# Mutational analysis of a minibinder against a CARDB domain-containing protein

The target was a CARDB domain-containing protein from Enterobacteriaceae.

Target sequence: MDAVIQVVVDVNAAENELYGTMSVKNLGKVPVYVDVRYIPQGKYLSSDPLHVVCDGKNIRFSGSRYNLGRGEYYKIEPGESEVSGNVELARNYLIPPGNHNCNFYMNVWATTDPVVINDDRAADFFETRSNVFNLEVNNSHYEKVYNENH

Starting binder sequence: MKDKSEEEVKLTFIFKLDGEEPQTFDIEIDLVGEVGLKYAEDWLKEIQEAVAEKVDDPEVLKKMKETLRKGVEEAIKELKEKLK

Folding the sequences together gives this model.
């Protein structure tokens, strides 16, 4: 098996903020291609890359998902990594107010076929699941708005 | 009865840009509940900035930004009605 990646999700809470970092490391012997939307370089998401489950319930996403042109991919050489910025999560993943036990993870589809950036039907796509990051979240980011609707 | 905090408006924009290297921009926005209303303008601005990085023609960019803004403004009005 010449293509192997390691996917890591890490989540940190600070007061009224919830931040995530996502990374992909190429543990294999050939270059791999990963959609840039799994690994945002800025402060904000441009897609819905995470599975967020709090207290056993799937958390809804609110926000944008965009692909501006042919899909954009990181080329990750063997032994190299791509690492996201410190990405704001709280405004997109609608965790209810108060304390919750939350799991964060993602499934990354990657390919070794550079033609895939021009044709989504490439046969070389493979899926890798990240760790499951567990965190106690005290969400007050939109507590006022959420409480008024309950 | 549906919980109003789960009300949503979904937008889809598809821009097909012709030229020597034709491009398709596919943009989806899901505005959910009061949180969606709170951040809709921020998401609009972020999308417009991302589009501006990819579009060189200023007239095309202007039209795309206007189309995005109009769509999001209409979605905000629709969501406000649903949340009433």
């Amino acid at each position: 098996m010449d293509a192997v990646i390691q996917v890591v999700v890490d989540v940190n809470a600070a007061e009224n903020e919830l931040y995530g970092t996502m990374s992909v490391k190429n543990l294999g012997k050939v270059p791999v291609y990963v959609d840039v939307r799994y690994i945002p370089q800025g402060k904000y998401l441009s897609s819905d890359p995470l599975h967020v489950v709090c207290d056993g319930k799937n958390i809804r996403f609110s926000g944008s998902r965009y692909n501006l042109g042919r899909g954009e991919y990181y080329k990750i050489e063997p032994g190299e990594s791509e690492v996201s910025g410190n990405v704001e999560l709280a405004r997109n993943y609608l965790i209810p107010p108060g304390n919750h036990n939350c799991n964060f993870y993602m499934n990354v589809w990657a390919t070794t076929d550079p033609v895939v950036i021009n044709d989504d039907r490439a046969a070389d796509f493979f899926e890798t699941r990240s760790n499951v990051f567990n965190l106690e979240v005290n969400n007050s980011h939109y507590e006022k708005v959420y409480n008024e609707n309950h | 009865m549906k919980d109003k905090s789960e009300e949503e408006v979904k937008l889809t924009f598809i821009f097909k840009l012709d030229g020597e290297e034709p491009q398709t921009f596919d943009i989806e926005i899901d505005l959910v509940g009061e949180v969606g209303l709170k951040y809709a303008e921020d998401w609009l601005k972020e999308i417009q900035e991302a589009v501006a990085e990819k579009v060189d023609d200023p007239e095309v960019l202007k039209k795309m930004k206007e189309t995005l803004r109009k769509g999001v403004e209409e979605a905000i009005k629709e969501l406000k009605e649903k949340l009433k």

No experiment underlies the structures or binding outcomes described here; both are computed predictions.

## 1. Mutant D42Q/V51L

With D42Q and V51L, the binder was predicted to bind the target much as before. Both mutations lay in its second helix, where position 42 stayed at the fringe of the interface and L51 rested against target L68 as valine had. The starting design remained the current lead.

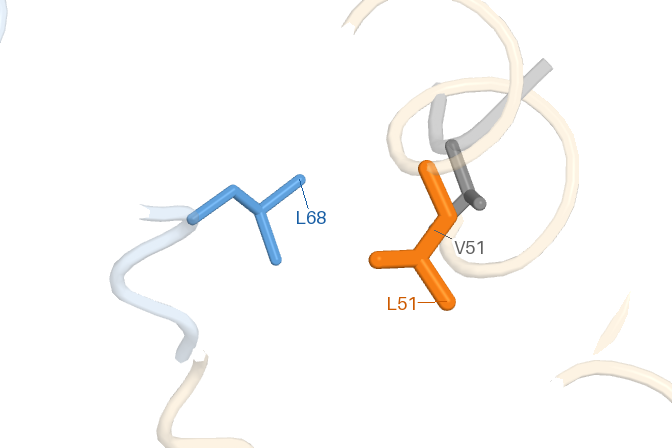
V51L beside target L68, with the old side chain in gray, the new one in orange and the target in blue. These views use one predicted model apiece and draw its polar contacts as dashes; the text goes by what most predictions agree on, which may be fewer bonds.

## 2. Mutant E28Q/E34H/E46D/V51W

Following E28Q, E34H, E46D and V51W, predicted affinity fell sharply relative to the current lead. The complex could not be modelled reliably, so the new contacts were unknown. Previously, binder E46 had formed a salt bridge with target R91, and binder V51 had touched target L68. A shorter acid or a bulky tryptophan might have disturbed these sites, but no mutation could be singled out.

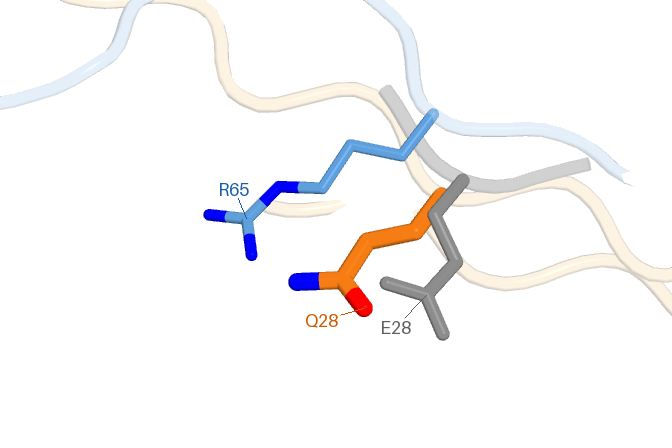
E28Q beside target R65.

## 3. Mutant W43I/I47Q

Introduced into the binder's second helix, W43I and I47Q were a setback for predicted binding. W43 had covered target S62 and G63, whereas the smaller isoleucine hardly reached the surface. Q47 kept the packing against target S64 and Y66 and added a hydrogen bond to S64, but binder I27 and V51 lost contact with target L68. The new bond may not have repaid the lost packing.

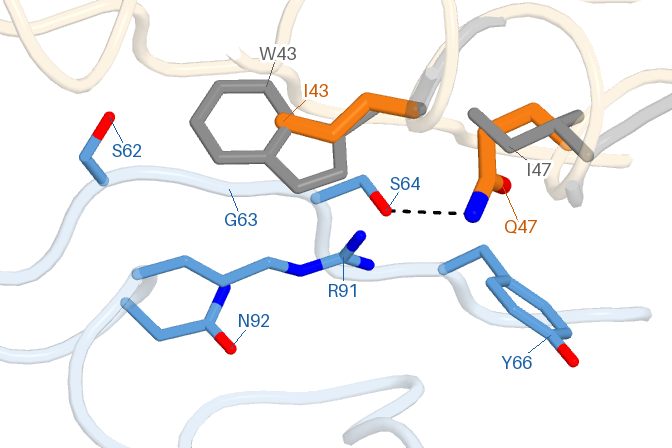
W43I and I47Q with target S62, G63, S64 and Y66.

## 4. Mutant D26L/K54H

With D26L and K54H, the binder was expected to bind about as avidly as the current lead. Position 26, in its second strand, bonded to target N67 through the backbone, which leucine could also do. Helical H54 still touched target L68 but lacked lysine's salt bridge to target E72, suggesting that this bridge was dispensable. Neither mutation was retained.

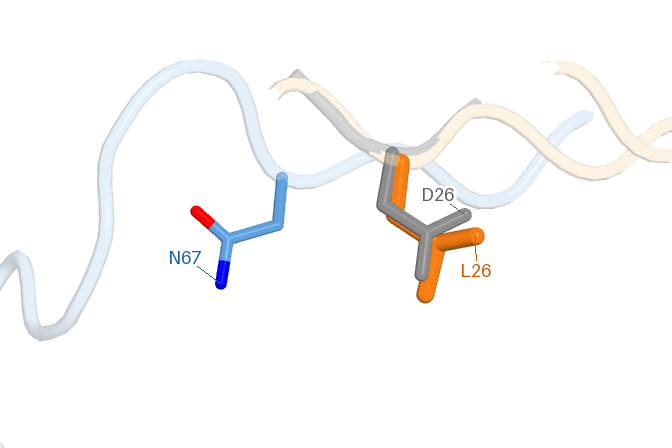
D26L beside target N67.

## 5. Mutant W43Y/Q48E

After W43Y and Q48E in the second helix, the binder's computed affinity increased. Tyrosine preserved the packing against target S62 and G63 and added hydrogen bonds to the S62 side chain and the backbone of target S62 and R91. Position 48 made no lasting contact in either form. A ring bearing a hydroxyl plausibly suited this polar patch, although W43Y was not tested alone. This mutant became the current lead.

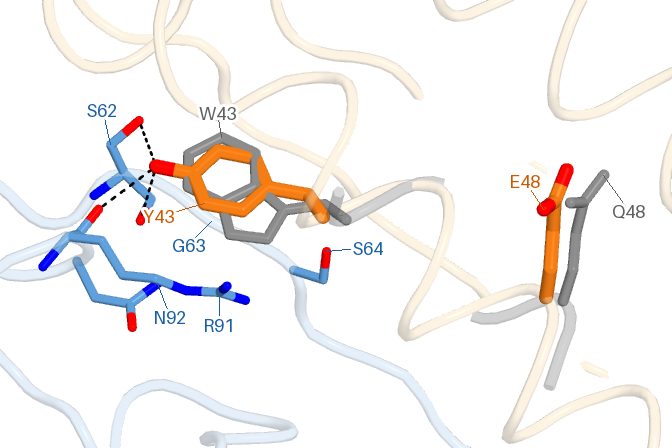
W43Y and Q48E with target S62, G63, R91 and N92.

## 6. Mutant G36R/Y39E

Together, G36R and Y39E were a severe setback for predicted binding, and no dependable complex emerged. In the lead's second helix, G36 had lain close to target S62, while Y39 had rested on target R91 and hydrogen-bonded to target H141. Arginine may have found too little room, and glutamate lacked the ring used for packing.

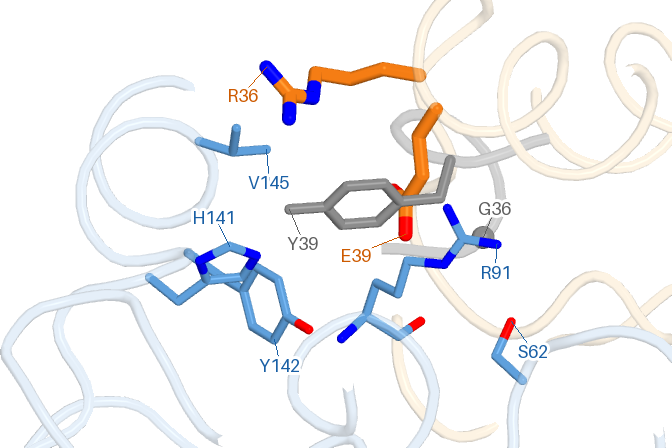
G36R and Y39E superimposed on the earlier design's pose, with target S62, R91 and H141.

## 7. Mutant I14N/K63E

With I14N and K63E, the modelled binder held the target about as well as before. Neither position, in its first strand and third helix respectively, engaged the target steadily before or after mutation, which was consistent with the outcome. The current lead was unchanged.

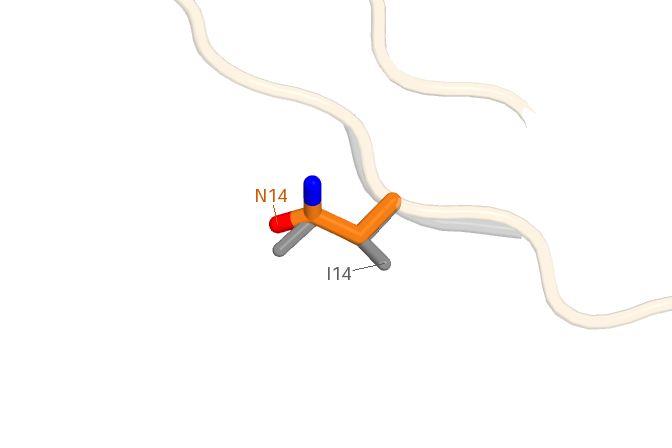
I14N, with no target residue near enough to be drawn.

## 8. Mutant L31Q/E34Y/Y39Q/Y43Q

Following L31Q, E34Y, Y39Q and Y43Q, predicted affinity dropped steeply, and the binder could not be placed with confidence. Its L31 had been peripheral, but Y39 and Y43 had supplied packing and hydrogen bonds around target S62, R91 and H141. Losing both rings was a plausible cause, though one confounded by the other mutations.

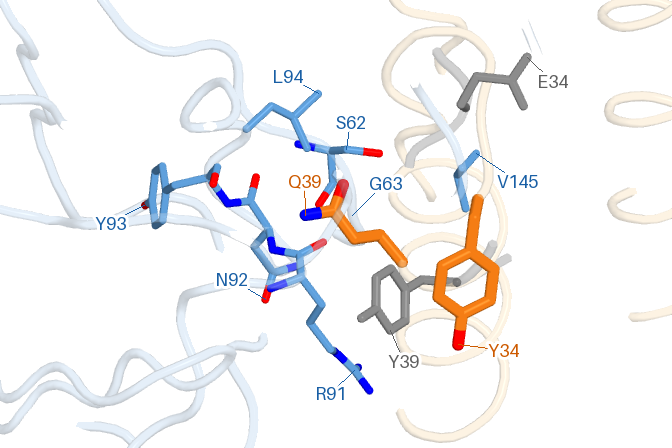
E34Y and Y39Q superimposed on the earlier design's pose, with target R91, L94 and V145.

## 9. Mutant E34Y/V35F

Placed in the binder's second helix, E34Y and V35F were roughly neutral for predicted binding. Where glutamate had touched target V145, Y34 also reached target Y146, N149 and H150. F35 kept valine's contacts with target L94 and Y142 and added R91 and H141. The contacts did not explain why this broader interface brought no benefit, and the mutations were not carried forward.

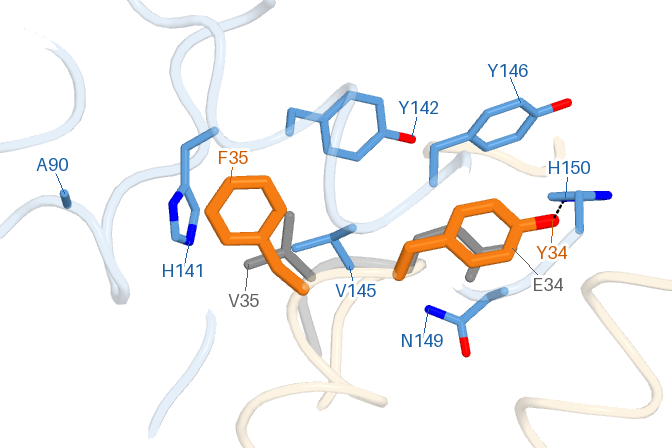
E34Y and V35F with target H141, Y142, V145, Y146, N149 and H150.

## 10. Mutant I29S/V32N

With I29S and V32N in its second strand, the binder was predicted to bind far less avidly. S29 gained a hydrogen bond to target S64, which isoleucine had only grazed. N32 gained hydrogen bonds to target R60 and F61 but lost valine's packing against target S62 and L94. Polar groups must shed water to form such bonds, so they may have been poor replacements for nonpolar bulk.

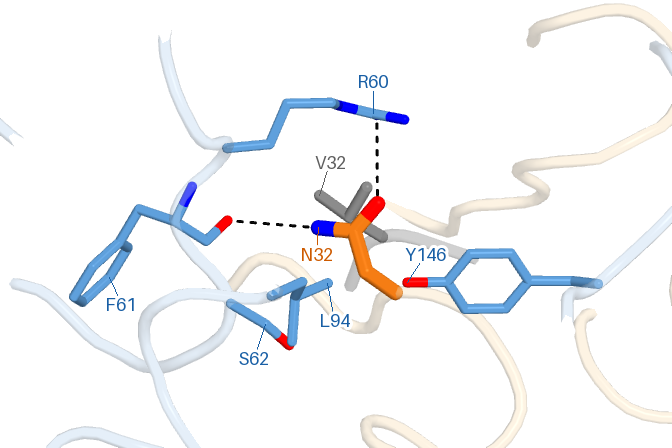
V32N with target R60, F61, S62 and L94.

## 11. Mutant E28Y/K38N

After E28Y and K38N, computed affinity decreased greatly, and the binding mode became uncertain. Binder E28 had paired with the backbone of target R65, whereas helical K38 had only brushed target H141. Removing an acid beside that arginine may have mattered, but backbone pairing alone did not explain so large a loss.

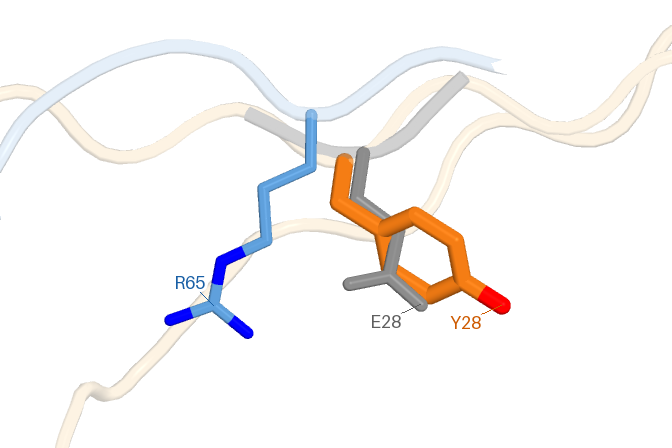
E28Y superimposed on the earlier design's pose, beside target R65.

## 12. Mutant D30P/Y43K

In this binder, D30P and Y43K were a major setback for predicted binding, leaving no trustworthy model of the complex. D30, in the second strand, had made backbone hydrogen bonds with target S62 and G63 and a salt bridge with target R65; proline has neither an amide hydrogen nor a charge. Lysine at binder position 43 would also have brought positive charge near target R91. Either could have been responsible.

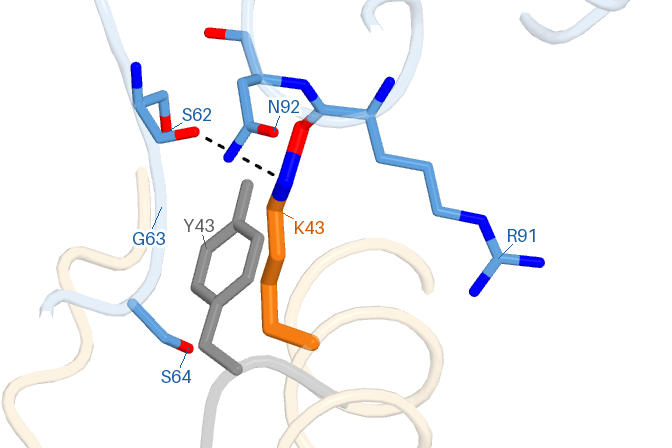
Y43K with target S62, G63, R91 and N92.

## 13. Mutant E6L/D26V

With E6L and D26V, the binder was expected to bind more avidly. In its first helix, L6 lay against target R60, replacing a backbone hydrogen bond, while V26 kept the backbone pairing with target N67. These modest changes did not clearly account for the gain. Both mutations passed into the current lead.

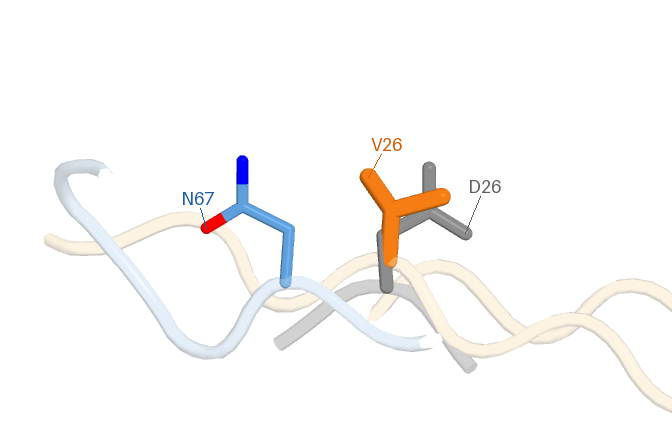
D26V beside target N67.

## 14. Mutant E28S/V51A

Following E28S and V51A, predicted affinity fell below that of the current lead. Binder S28 retained backbone pairing with target R65 but lost the packing and salt bridge that glutamate made with it in this lead. Binder A51 no longer reached target L68. Both shortened side chains thus gave up contacts, and either loss may have contributed.

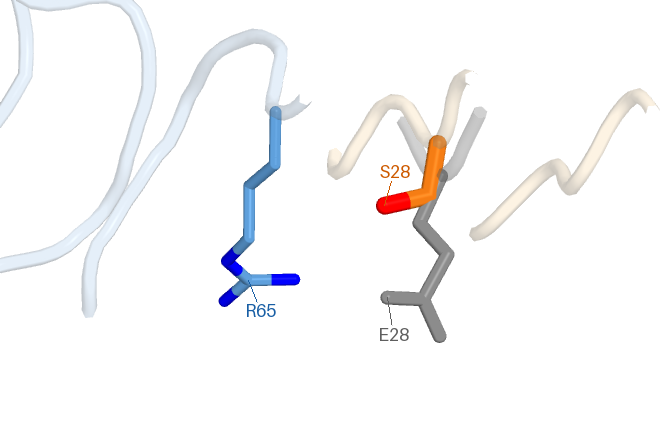
E28S beside target R65.

## 15. Mutant L6E/V26N/Y43E/I47A

Introduced together, L6E, V26N, Y43E and I47A were an improvement for predicted binding. The restored E6 regained its backbone hydrogen bond to target R60, and N26 stayed paired with target N67. E43 exchanged tyrosine's hydrogen bonds for a bond to target S64 and a salt bridge with target R91. A47 gave up isoleucine's packing but bonded to target Y66 through its backbone.

Charge complementarity at target R91, perhaps with a closer approach of the helix, offered a possible explanation, although no mutation was isolated. All four were carried into the current lead.

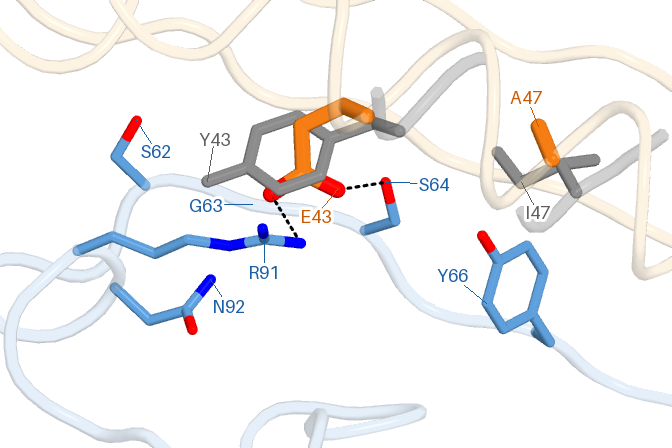
Y43E and I47A with target G63, S64, Y66 and R91.

## 16. Mutant I27L/E28D

With I27L and E28D in its second strand, the modelled binder bound far less avidly. L27 still lay against target Y66, and D28 still paired with the backbone of target R65, but the salt bridge to that arginine disappeared. Aspartate may have been too short, although leucine's weaker preference for strands could also have contributed.

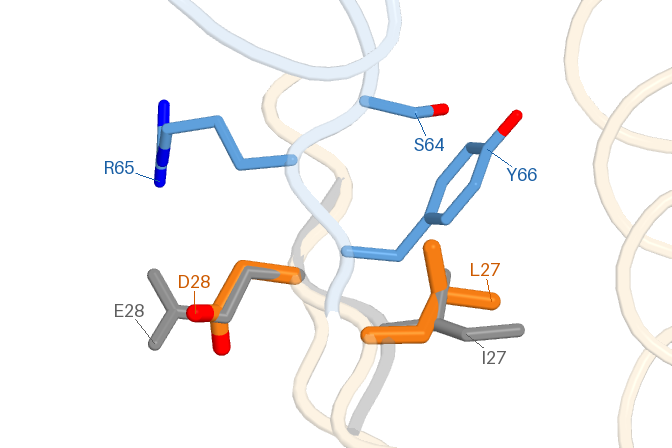
I27L and E28D with target S64, R65 and Y66.

## 17. Mutant E8Q/E34D

After E8Q and E34D, computed affinity declined sharply. In the binder's first strand, Q8 made only a hydrogen bond to target R60 where glutamate had formed a salt bridge. In its second helix, the shorter D34 lost contact with target Y146. Charge at the first site and reach at the second may both have mattered.

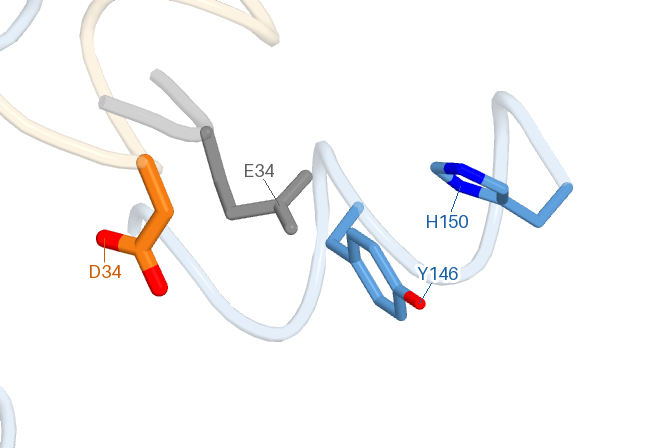
E34D with target Y146 and H150.

## 18. Mutant L17V/Q23Y/E43T/A50M

In combination, L17V, Q23Y, E43T and A50M were a large setback for predicted binding. In the binder's strands, V17 lost a marginal contact with target L68, while Y23 touched it as glutamine had. Helical T43 lost the salt bridge to target R91. M50 spread from target Y66 onto S46 and S64, and binder A47 lost its bond to Y66. Lost charge and crowding by methionine were both plausible causes.

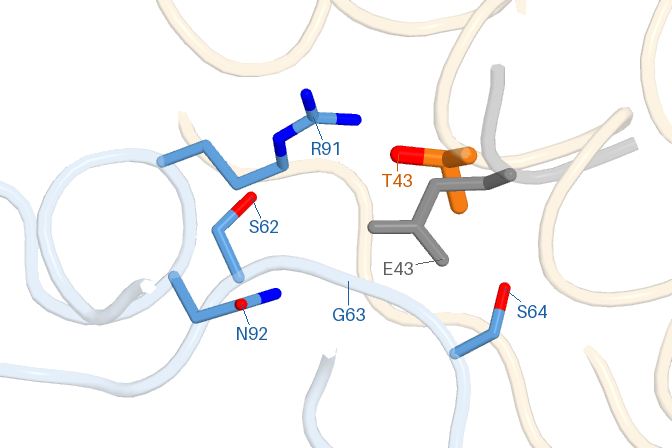
E43T with target G63, S64 and R91.

## The final design and the preferences of the target

The best design was mutant 15, which was predicted to bind far better than the start and differed from it by D26N, W43E, I47A and Q48E.

Final binder sequence: MKDKSEEEVKLTFIFKLDGEEPQTFNIEIDLVGEVGLKYAEDELKEAEEAVAEKVDDPEVLKKMKETLRKGVEEAIKELKEKLK

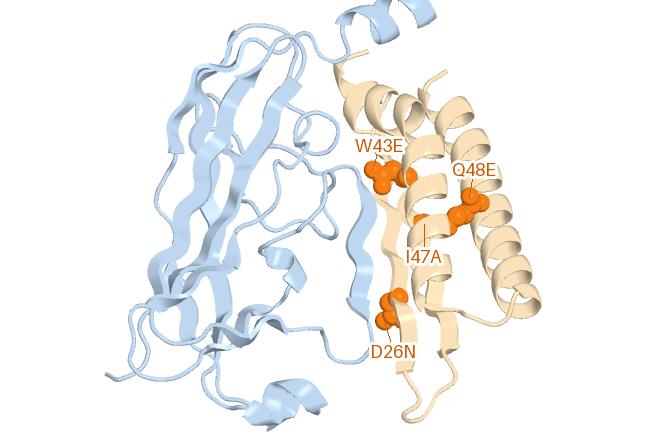
The final complex, with the target in pale blue, the binder in pale orange and side chains differing from the start as orange spheres.

The predictions favored a binder strand whose backbone, at positions 24, 26, 28 and 30, paired with target G69, N67, R65 and G63. Position 26 accepted varied side chains. Glutamates were favored opposite the target's arginines, with binder E8 at R60, E28 at R65, and E43 and E46 at R91. Tyrosine also appeared to suit position 43, suggesting a preference there for a long, uncharged or acidic side chain able to hydrogen-bond.

Packing came from binder F25, I27 and A50 around target Y66 and L68, from binder V32 and V35 at target L94, and from binder Y39 at target R91. Alanine sufficed at binder position 47, and valine or leucine suited position 51, whereas aromatics at 34 and 35 brought no predicted gain.

The predictions disfavored mutants that replaced binder E28, neutralized E8, shortened E34, made positions 29 and 32 polar, or removed the ring at 39, as well as those with proline at 30, basic residues at 36 or 43, or much greater bulk at 50 or 51. Because every mutant combined several mutations, these individual preferences remained inferences.